# An antibody Fv against a winged helix domain

The site posed a problem of mixed chemistry. Along one helix, hydrophobic side chains lay among an asparagine and a glutamate, with histidine, arginine and aspartate nearby. A binder had to cover the greasy surface without stranding the polar groups. The target was a winged helix DNA-binding domain-containing protein from Bradyrhizobium. All structures and binding effects described here were computed, and none was measured.

Target sequence: MTDNTAPFAHLGLERAIALRWTLRDIKAKRLKLSPVSAGDLNILTELGLIEMRDDVPVLTNAGHAVLD

Starting Fv: VH: QVQLQQSGAELVKPGASVKLSCKASGYTLTSLFFYWVKQRPGQGLEWIGEIFAFNGKTNFNEKFKSKATLTVDKSSSTAYMQLSSLTSEDSAVYYCTRGVLKPYWGQGTLVTVSA VL: DIQMTQSPASLSVSVGETVTITCRASENVYNTLAWYQQKQGKSPQLLVYAASNLRDGVPSRFSGSGSGTQYSLKINSLQSEDFGSYYCQHFLSSPYTFGGGTKLEIK

This is the structural model for those sequences.
Amino acid sequence: MTDNTAPFAHLGLERAIALRWTLRDIKAKRLKLSPVSAGDLNILTELGLIEMRDDVPVLTNAGHAVLD
Amino acid sequence: QVQLQQSGAELVKPGASVKLSCKASGYTLTSLFFYWVKQRPGQGLEWIGEIFAFNGKTNFNEKFKSKATLTVDKSSSTAYMQLSSLTSEDSAVYYCTRGVLKPYWGQGTLVTVSA
Amino acid sequence: DIQMTQSPASLSVSVGETVTITCRASENVYNTLAWYQQKQGKSPQLLVYAASNLRDGVPSRFSGSGSGTQYSLKINSLQSEDFGSYYCQHFLSSPYTFGGGTKLEIK
């Protein structure tokens, strides 16, 4: 199965894997147990994969597509 | 087009404080943080700290933790940095920036500390 | 904190020469590294982001490379407008530290 890592392609494999896990934690709303680093929030927002709603990060349609 | 407009040059005396501003305007930014950078004349760039625009949480380079105070007014998209107990070592250009993949830079604010 | 060691600190070269500037990070920064050019009296201008991607409008004689802890900026066939200072910066985790800079001067 081809991995949908195109938004992260220029960041290297290890960073891409870490950011995908952060997206999963945001989707599953596990942030109390797995807090998101400031760096991850900035990169994911800048790539258009998350946005802030009511002071909570949520996935955009593009963010969901990365995990599907 | 995103712009970071910084406040004007400051001439201040040792021991005083100064408050610098950085207003984001133009296209709505999706970046969540404002960053601040110091550059003394003829010297390199030093990262001072960051502030999360939505909740005001800050992180600092340890060197600047007791020197700088960061605040943000979310409604006006304006970040502030207050520098306290000024000495000649604080004379520099101070930049604000946003973004970590493709950073945007303000034009800089010159602070001159002179007796 | 991640330390960025940039070399050389200064370089005196002629137009047409090829220049390489390096940054070594104290730990892997996973290509989250930018290169800047700064002209006297101006704010730094982004040249390269994510280690190897040229910002739109930057001449192709500039290139970035590297991975892990070792990164380089190369300027082929140096032009007169390329003189100034150059800095690297990482964006892995705060503090987002800079290299010490490289001053590129006319020989």

Numbering is sequential along each chain. Binder residues are marked VH or VL, and unmarked residues are the target's. Initially, VH lay across the helix from Ala38 to Leu47 and reached Met52 and Asp55, while VL met the stretch from His10 to Arg15.

## The loops around the central helix

The first variant changed VH Ser31 to Leu, VH Phe54 to Leu and VH Gly99 to Gln. The serine had grazed Asn42 and Thr45, the phenylalanine had rested on Met52, and the glycine had brushed Glu46. It came out behind the starting design in the prediction. No reliable binding pose emerged, so the contacts offered no explanation.

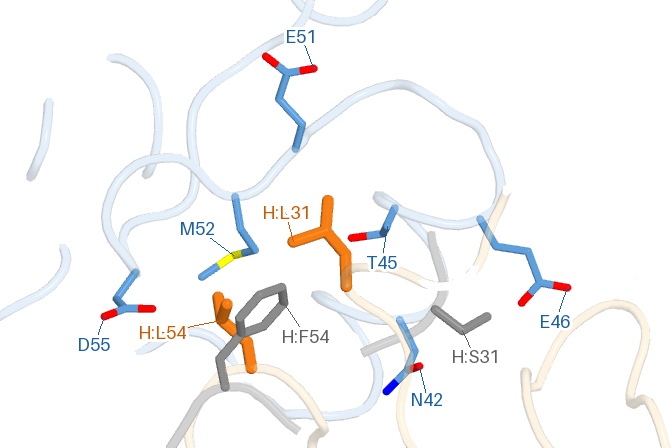
VH Ser31 to Leu and VH Phe54 to Leu, overlaid on the earlier pose near Asn42, Thr45 and Met52, with old side chains gray, new ones orange and target residues blue. The close-ups each come from a single predicted structure, whose polar contacts are dashed; the description keeps to bonds found in a majority of the models.

Next came VH Phe33 to Leu, VH Leu101 to His and VL Tyr96 to Lys. VH Phe33 had covered Ala38 and Asn42, VH Leu101 had lain against Leu47 and Glu46 with a backbone hydrogen bond to the latter, and VL Tyr96 had skimmed Ala38 and Gly39. The prediction put this variant far behind. Its placement was uncertain, though polar replacements may have suited these largely nonpolar surroundings poorly.

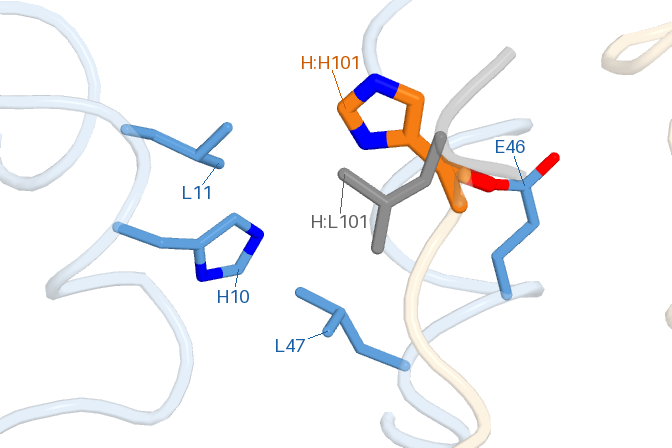
VH Leu101 to His, near Glu46 and Leu47.

Another variant combined VH Ser31 to Lys, beside Asn42 and Thr45, with VL Asn31 to Leu and VL Thr32 to Tyr. The asparagine had leaned on Leu11, and the threonine had lightly touched Leu11 and Arg15. This set came out behind in the prediction. Without a dependable pose, no single change could be blamed.

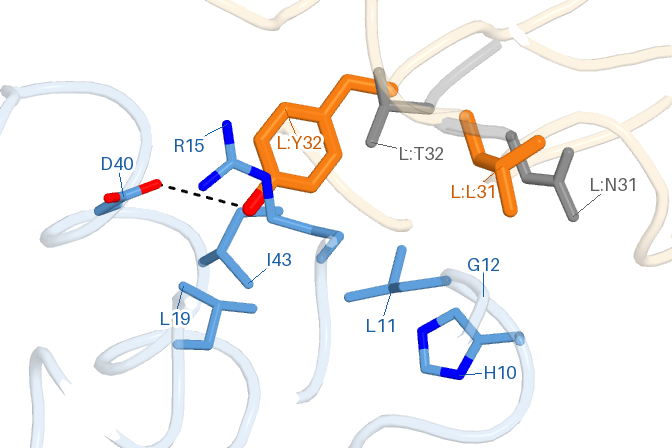
VL Thr32 to Tyr and VL Asn31 to Leu, near Leu11 and Arg15.

VH Ser31 to Leu was then tried with VH Ala53 to Leu and VH Phe54 to Tyr. The serine had sat loosely by Asn42 and Thr45, the alanine had had no steady partner, and the phenylalanine had contacted Met52. The variant came out ahead in the prediction, and all three changes entered the running best. VH Leu31 packed against Glu46, VH Leu53 stayed clear of the target, and VH Val100 lost touch with Ile43. VH Tyr54 kept Met52 and added Asp55. A ring with a polar tip plausibly suited that pair, although its contribution was not isolated.

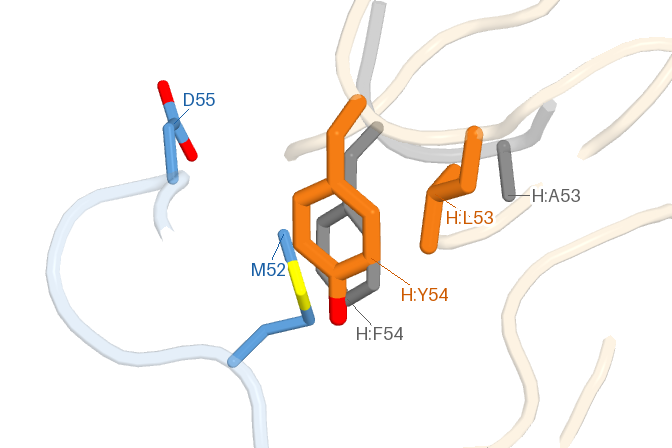
VH Phe54 to Tyr and VH Ala53 to Leu, with Met52 and Asp55.

## The His10 edge and the Asn42 face

VL Ala50 to Pro altered a CDR-L2 residue that had only grazed His10. On its own, it came out far behind in the prediction. The complex could not be modelled with confidence. Proline restricts the backbone and lacks an amide hydrogen, so it may have distorted the loop.

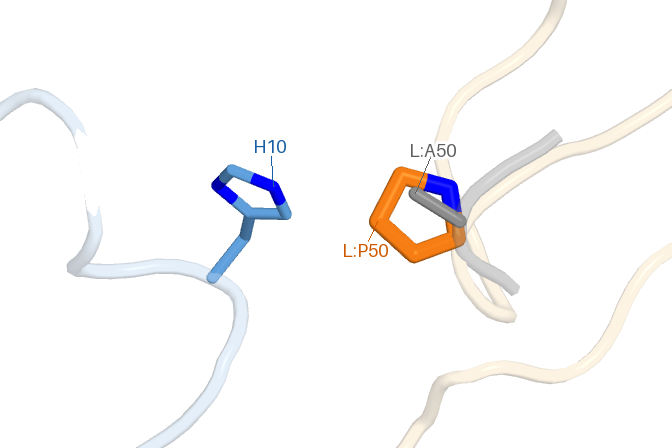
VL Ala50 to Pro, overlaid on the earlier pose beside His10.

VH Phe33 to Leu was also tested alone, replacing the ring over Ala38 and Asn42. It came out about level in the prediction and was not kept. The leucine retained both contacts, the backbones of VH Leu32 and VH Leu33 now hydrogen-bonded to Asn42, and VH Phe52 reached Ala38. VH Tyr35, however, lost its bond to Asn42. The smaller side chain seemed to trade one way of satisfying that amide for another.

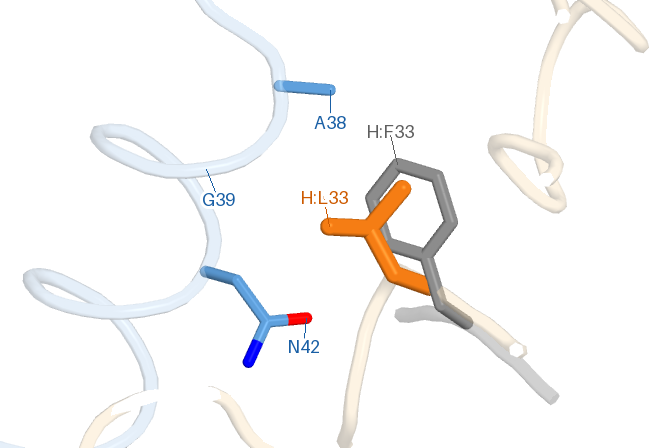
VH Phe33 to Leu, near Ala38 and Asn42.

The same VH Phe33 to Leu change was then joined by VH Val100 to Ile and VL Asn31 to Lys. The valine had packed on Asn42 and bonded to Glu46 through its backbone, while the asparagine had by now bonded to the His10 backbone. Together they came out ahead in the prediction and became the running best. The exchange around Asn42 recurred, and VH Ile100 extended its packing to Gly39 and Ile43. VL Lys31 merely brushed Gly12, and VH Leu101 stopped packing on Glu46. Isoleucine's extra carbon may have filled space along the helix, but the gain belonged to the combination.

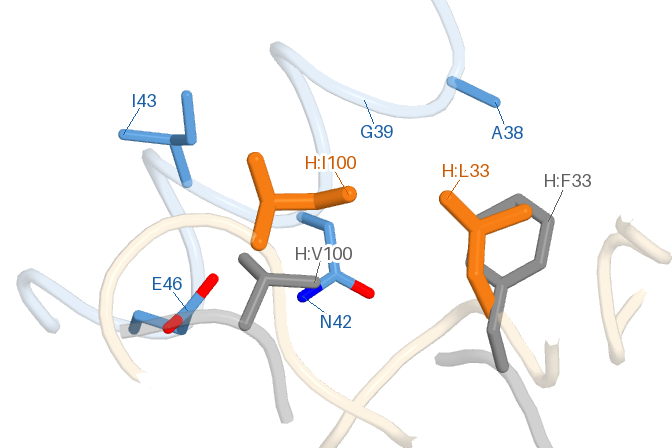
VH Val100 to Ile and VH Phe33 to Leu, along Ala38, Gly39, Asn42 and Ile43.

## Glu46 and Arg15

The following variant made VH Ile100 to Val, VH Lys102 to Ser and VL Tyr30 to Lys. Both VH residues had offered backbone hydrogen bonds to Glu46, the isoleucine had covered Gly39, Asn42 and Ile43, and the tyrosine had lain on Glu14 and Arg15. In the prediction it came out far behind. No convincing pose was found. Lost packing and a new positive charge beside Arg15 were both possible causes.

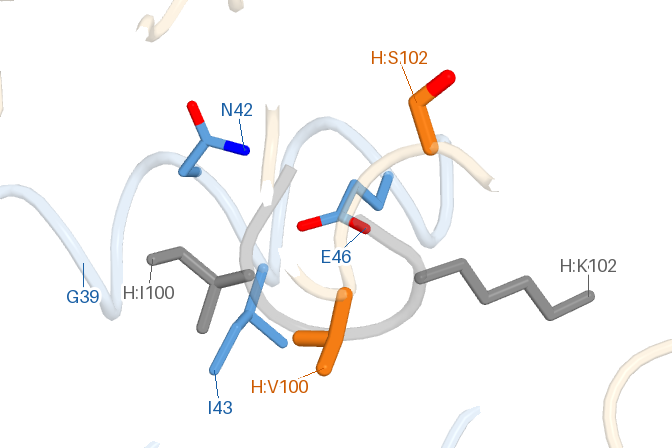
VH Ile100 to Val and VH Lys102 to Ser, overlaid on the earlier pose near Ile43 and Glu46.

VL Thr32 to Asp replaced a CDR-L1 hydroxyl that had been hydrogen-bonded to Arg15. This single change came out ahead in the prediction and was carried forward. The aspartate packed against Arg15 and formed a salt bridge with it, while VL Phe91 gained contact with Ile43. A carboxylate probably matched the positive guanidinium group better than a neutral hydroxyl had.

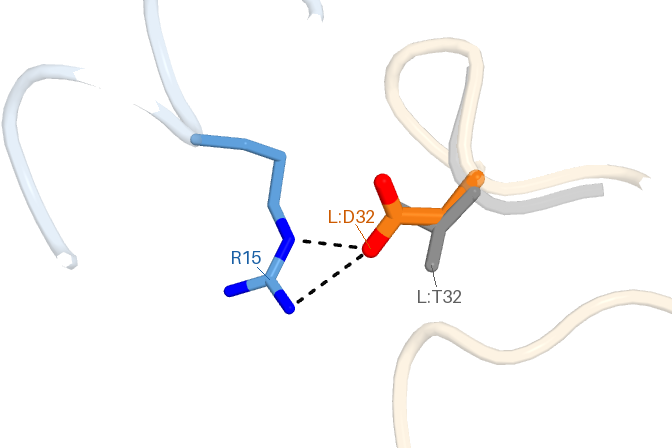
VL Thr32 to Asp, beside Arg15.

VH Leu31 to Tyr, VL Asp32 to Ser and VL Phe91 to Tyr followed. The leucine now only skimmed Asn42, Thr45 and Glu46, the aspartate had paired with Arg15, and the phenylalanine had rested on Ile43. The variant came out behind the running best in the prediction. VH Tyr31 packed on Glu46 and VH Leu101 on Ile43 and Leu47, but VL Ser32 offered Arg15 only a hydrogen bond and VL Tyr91 had no steady contact. Losing the charge pair likely contributed.

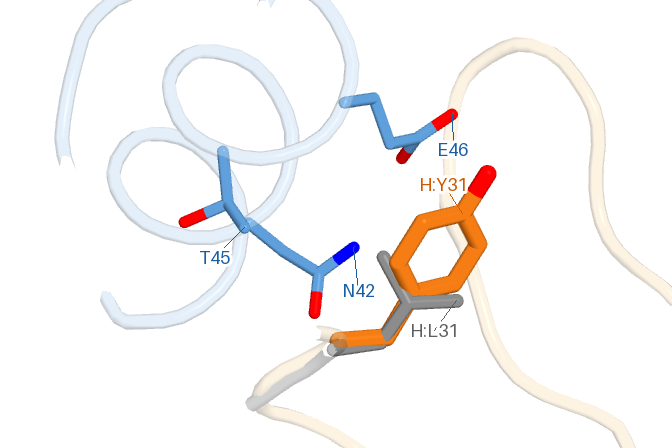
VH Leu31 to Tyr, near Asn42, Thr45 and Glu46.

## The helix flanks and neighbouring loops

One variant carried VH Leu32 to Pro, VH Leu33 to Phe and VH Tyr54 to Phe. VH Leu32 had spanned Leu41, Asn42, Thr45 and Met52, VH Leu33 had covered Ala38 and Asn42, and both backbones had bonded to Asn42. The tyrosine had touched Met52 and Asp55. The prediction placed it behind. Both backbone bonds vanished, as did the salt bridge from VH Lys74 to Asp55. The bond from VH Tyr35 to Asn42 returned and both new rings packed against the target, but apparently these did not compensate.

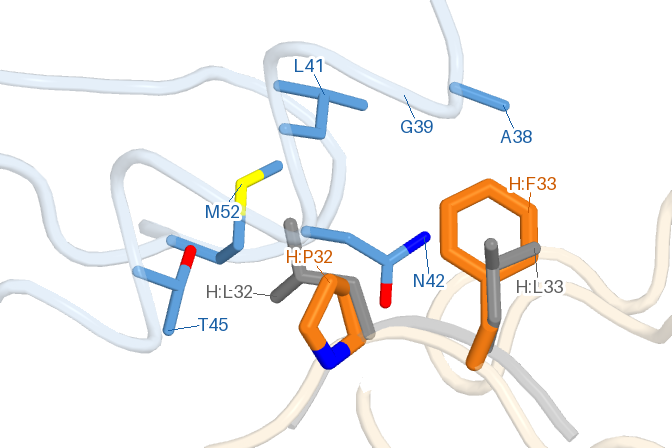
VH Leu32 to Pro and VH Leu33 to Phe, near Ala38, Leu41, Asn42 and Met52.

The next changes were VL Tyr49 to Phe, VL Ala50 to Asp and VL Asn53 to Ser. The tyrosine and asparagine had packed on His10, the asparagine also bonding to its backbone, and the alanine had grazed His10 and Leu11. This variant came out far behind in the prediction. Its binding geometry was unresolved. Shortening the asparagine or placing a charge near Leu11 might have unsettled this edge.

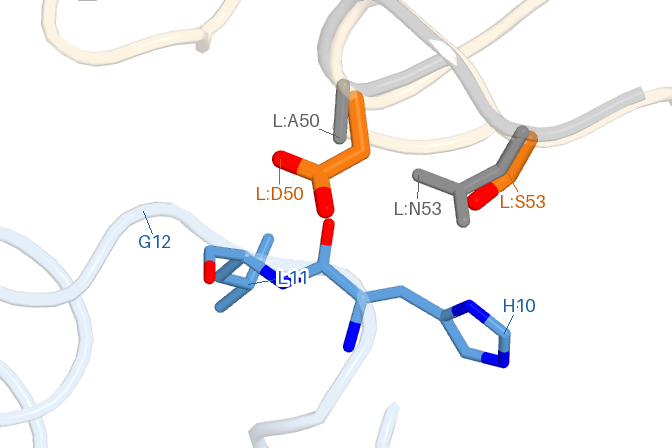
VL Ala50 to Asp and VL Asn53 to Ser, overlaid on the earlier pose near His10 and Leu11.

VH Leu32 to Pro was then combined with VH Phe52 to Asn and VL Asp32 to Thr. These residues had held, respectively, the patch around Asn42, the Ala38 and Leu41 pair, and Arg15. The trio came out behind in the prediction. The proline lost Met52 and the Asn42 bond, VH Asn52 scarcely reached Ala38, and VL Thr32 only grazed Arg15. VL Phe91 left Ile43 and VL Leu92 left Arg15, suggesting a looser VL side.

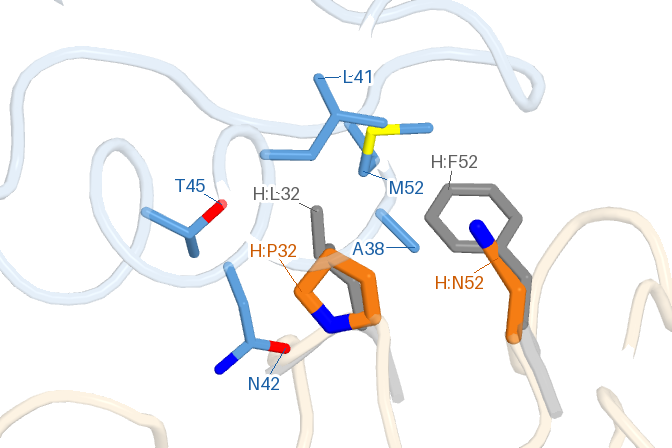
VH Leu32 to Pro and VH Phe52 to Asn, near Ala38, Leu41, Asn42 and Met52.

VH Gly99 to Ser added a small side chain in CDR-H3, where glycine had lightly touched Asn42 and Glu46. It came out far behind in the prediction. The serine did hydrogen-bond to Glu46, but VH Ile100 lost its backbone bond there, VH Leu33 left Ala38 and VH Phe52 left Leu41. The loop may depend on glycine's flexibility, which would also fit the earlier glutamine variant.

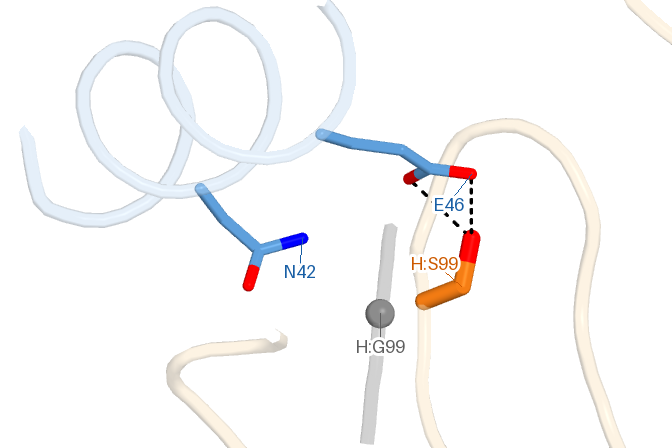
VH Gly99 to Ser, beside Asn42 and Glu46.

Another set comprised VH Leu31 to Ser, VH Tyr54 to Phe and VL Phe91 to Tyr. The leucine had skimmed the central helix, the tyrosine had spanned Met52 and Asp55, and the phenylalanine had met Ile43. It came out behind in the prediction. VH Ser31 bonded to Asn42 and the VL Tyr91 backbone to Arg15, but VH Phe54 lost Asp55, and VL Tyr30 and VL Leu92 stopped packing on Arg15. The new hydrogen bonds seemingly did not repay the lost packing.

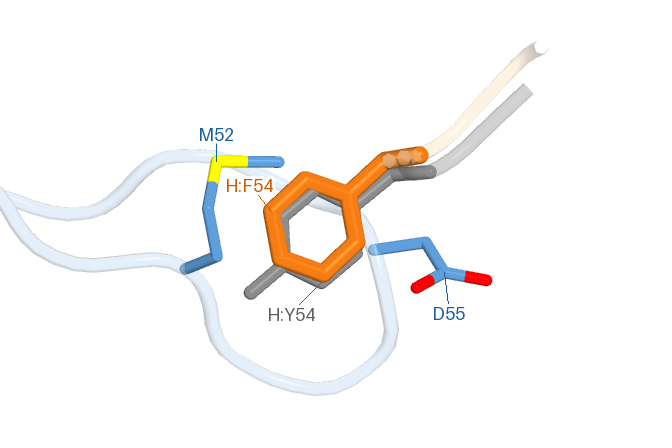
VH Tyr54 to Phe, with Met52 and Asp55.

VH Leu32 to Pro and VH Phe52 to Asn, at the residues covering Ala38, Leu41, Asn42, Thr45 and Met52, were tried again with VL Phe91 to Leu, at the Ile43 contact. The variant came out roughly level in the prediction and was not adopted. All three positions lost contacts, while VH Leu31 gained Thr45 and Glu46 and VH Leu101 gained Leu47. Unlike the earlier variant with these VH changes, it retained VL Asp32, again suggesting that the charge mattered, although VL position 91 differed too.

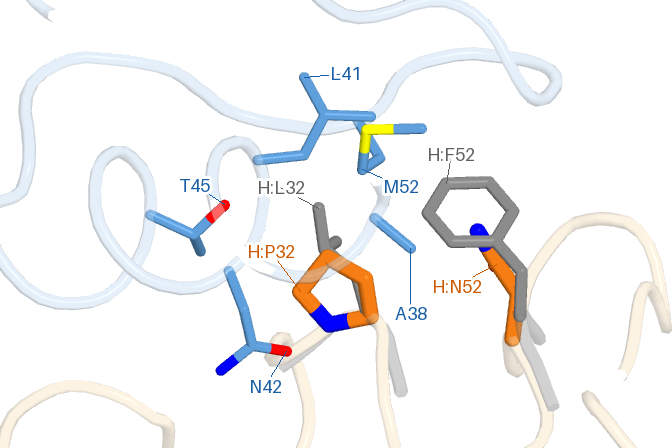
VH Leu32 to Pro and VH Phe52 to Asn, with Ala38, Leu41, Asn42 and Thr45.

VH Phe52 to Tyr, VH Tyr54 to Asn and VH Leu101 to Trp were made together. The phenylalanine had covered Ala38 and Leu41, the tyrosine had covered Met52 and Asp55, and the leucine's backbone had bonded to Glu46. They came out far behind in the prediction. No trustworthy pose resulted, leaving tryptophan's bulk and the missing ring at Met52 as conjectures.

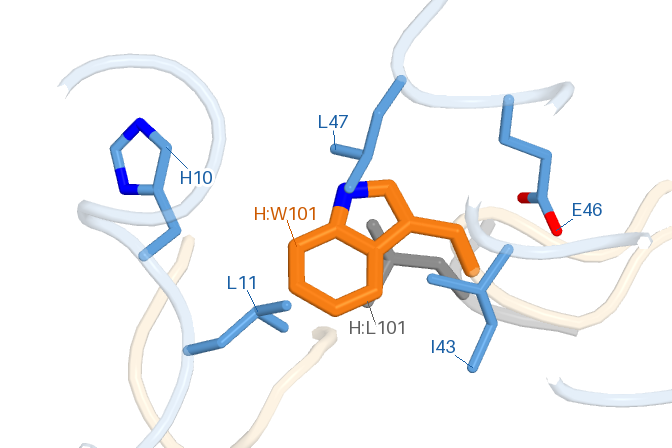
VH Leu101 to Trp, overlaid on the earlier pose near Leu11, Ile43, Glu46 and Leu47.

## What the site favored

The overall best was the variant that introduced VL Asp32. It also carried VH Leu31, Leu33, Leu53, Tyr54 and Ile100, and VL Lys31. It came out far ahead of the start in the prediction, with a confidently modelled interface.

Final Fv: VH: QVQLQQSGAELVKPGASVKLSCKASGYTLTLLLFYWVKQRPGQGLEWIGEIFLYNGKTNFNEKFKSKATLTVDKSSSTAYMQLSSLTSEDSAVYYCTRGILKPYWGQGTLVTVSA VL: DIQMTQSPASLSVSVGETVTITCRASENVYKDLAWYQQKQGKSPQLLVYAASNLRDGVPSRFSGSGSGTQYSLKINSLQSEDFGSYYCQHFLSSPYTFGGGTKLEIK

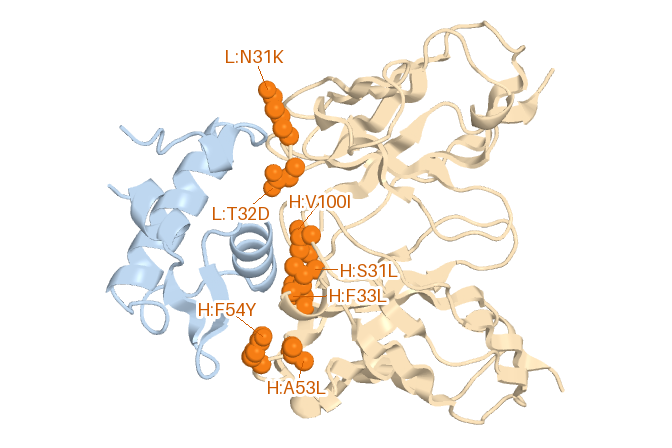
The whole final complex, with the target pale blue, the binder pale orange and side chains that differ from the start as orange spheres.

The predictions favored a carboxylate at VL position 32 facing Arg15, with VL Tyr30 and VL Leu92 packed alongside. They favored an intact CDR-H3, with glycine at VH position 99 and the backbone of VH positions 100 to 102 bonding to Glu46. With less certainty, because the changes came in groups, they favored VH Ile100 over Gly39 and Ile43, leucines at VH positions 32 and 33 bonding through their backbones to Asn42, and VH Tyr54 across Met52 and Asp55. VL Tyr49 and VL Asn53 held His10, and VH Lys74 paired with Asp55.

The clearest changes to avoid were serine at VH position 99 and proline at VL position 50. Variants that removed the VL aspartate, put large rings at VH position 101 or took the ring from VH position 54 also fell behind, though always alongside other changes. An added hydrogen bond was no guarantee of better predicted binding when it displaced existing bonds and packing.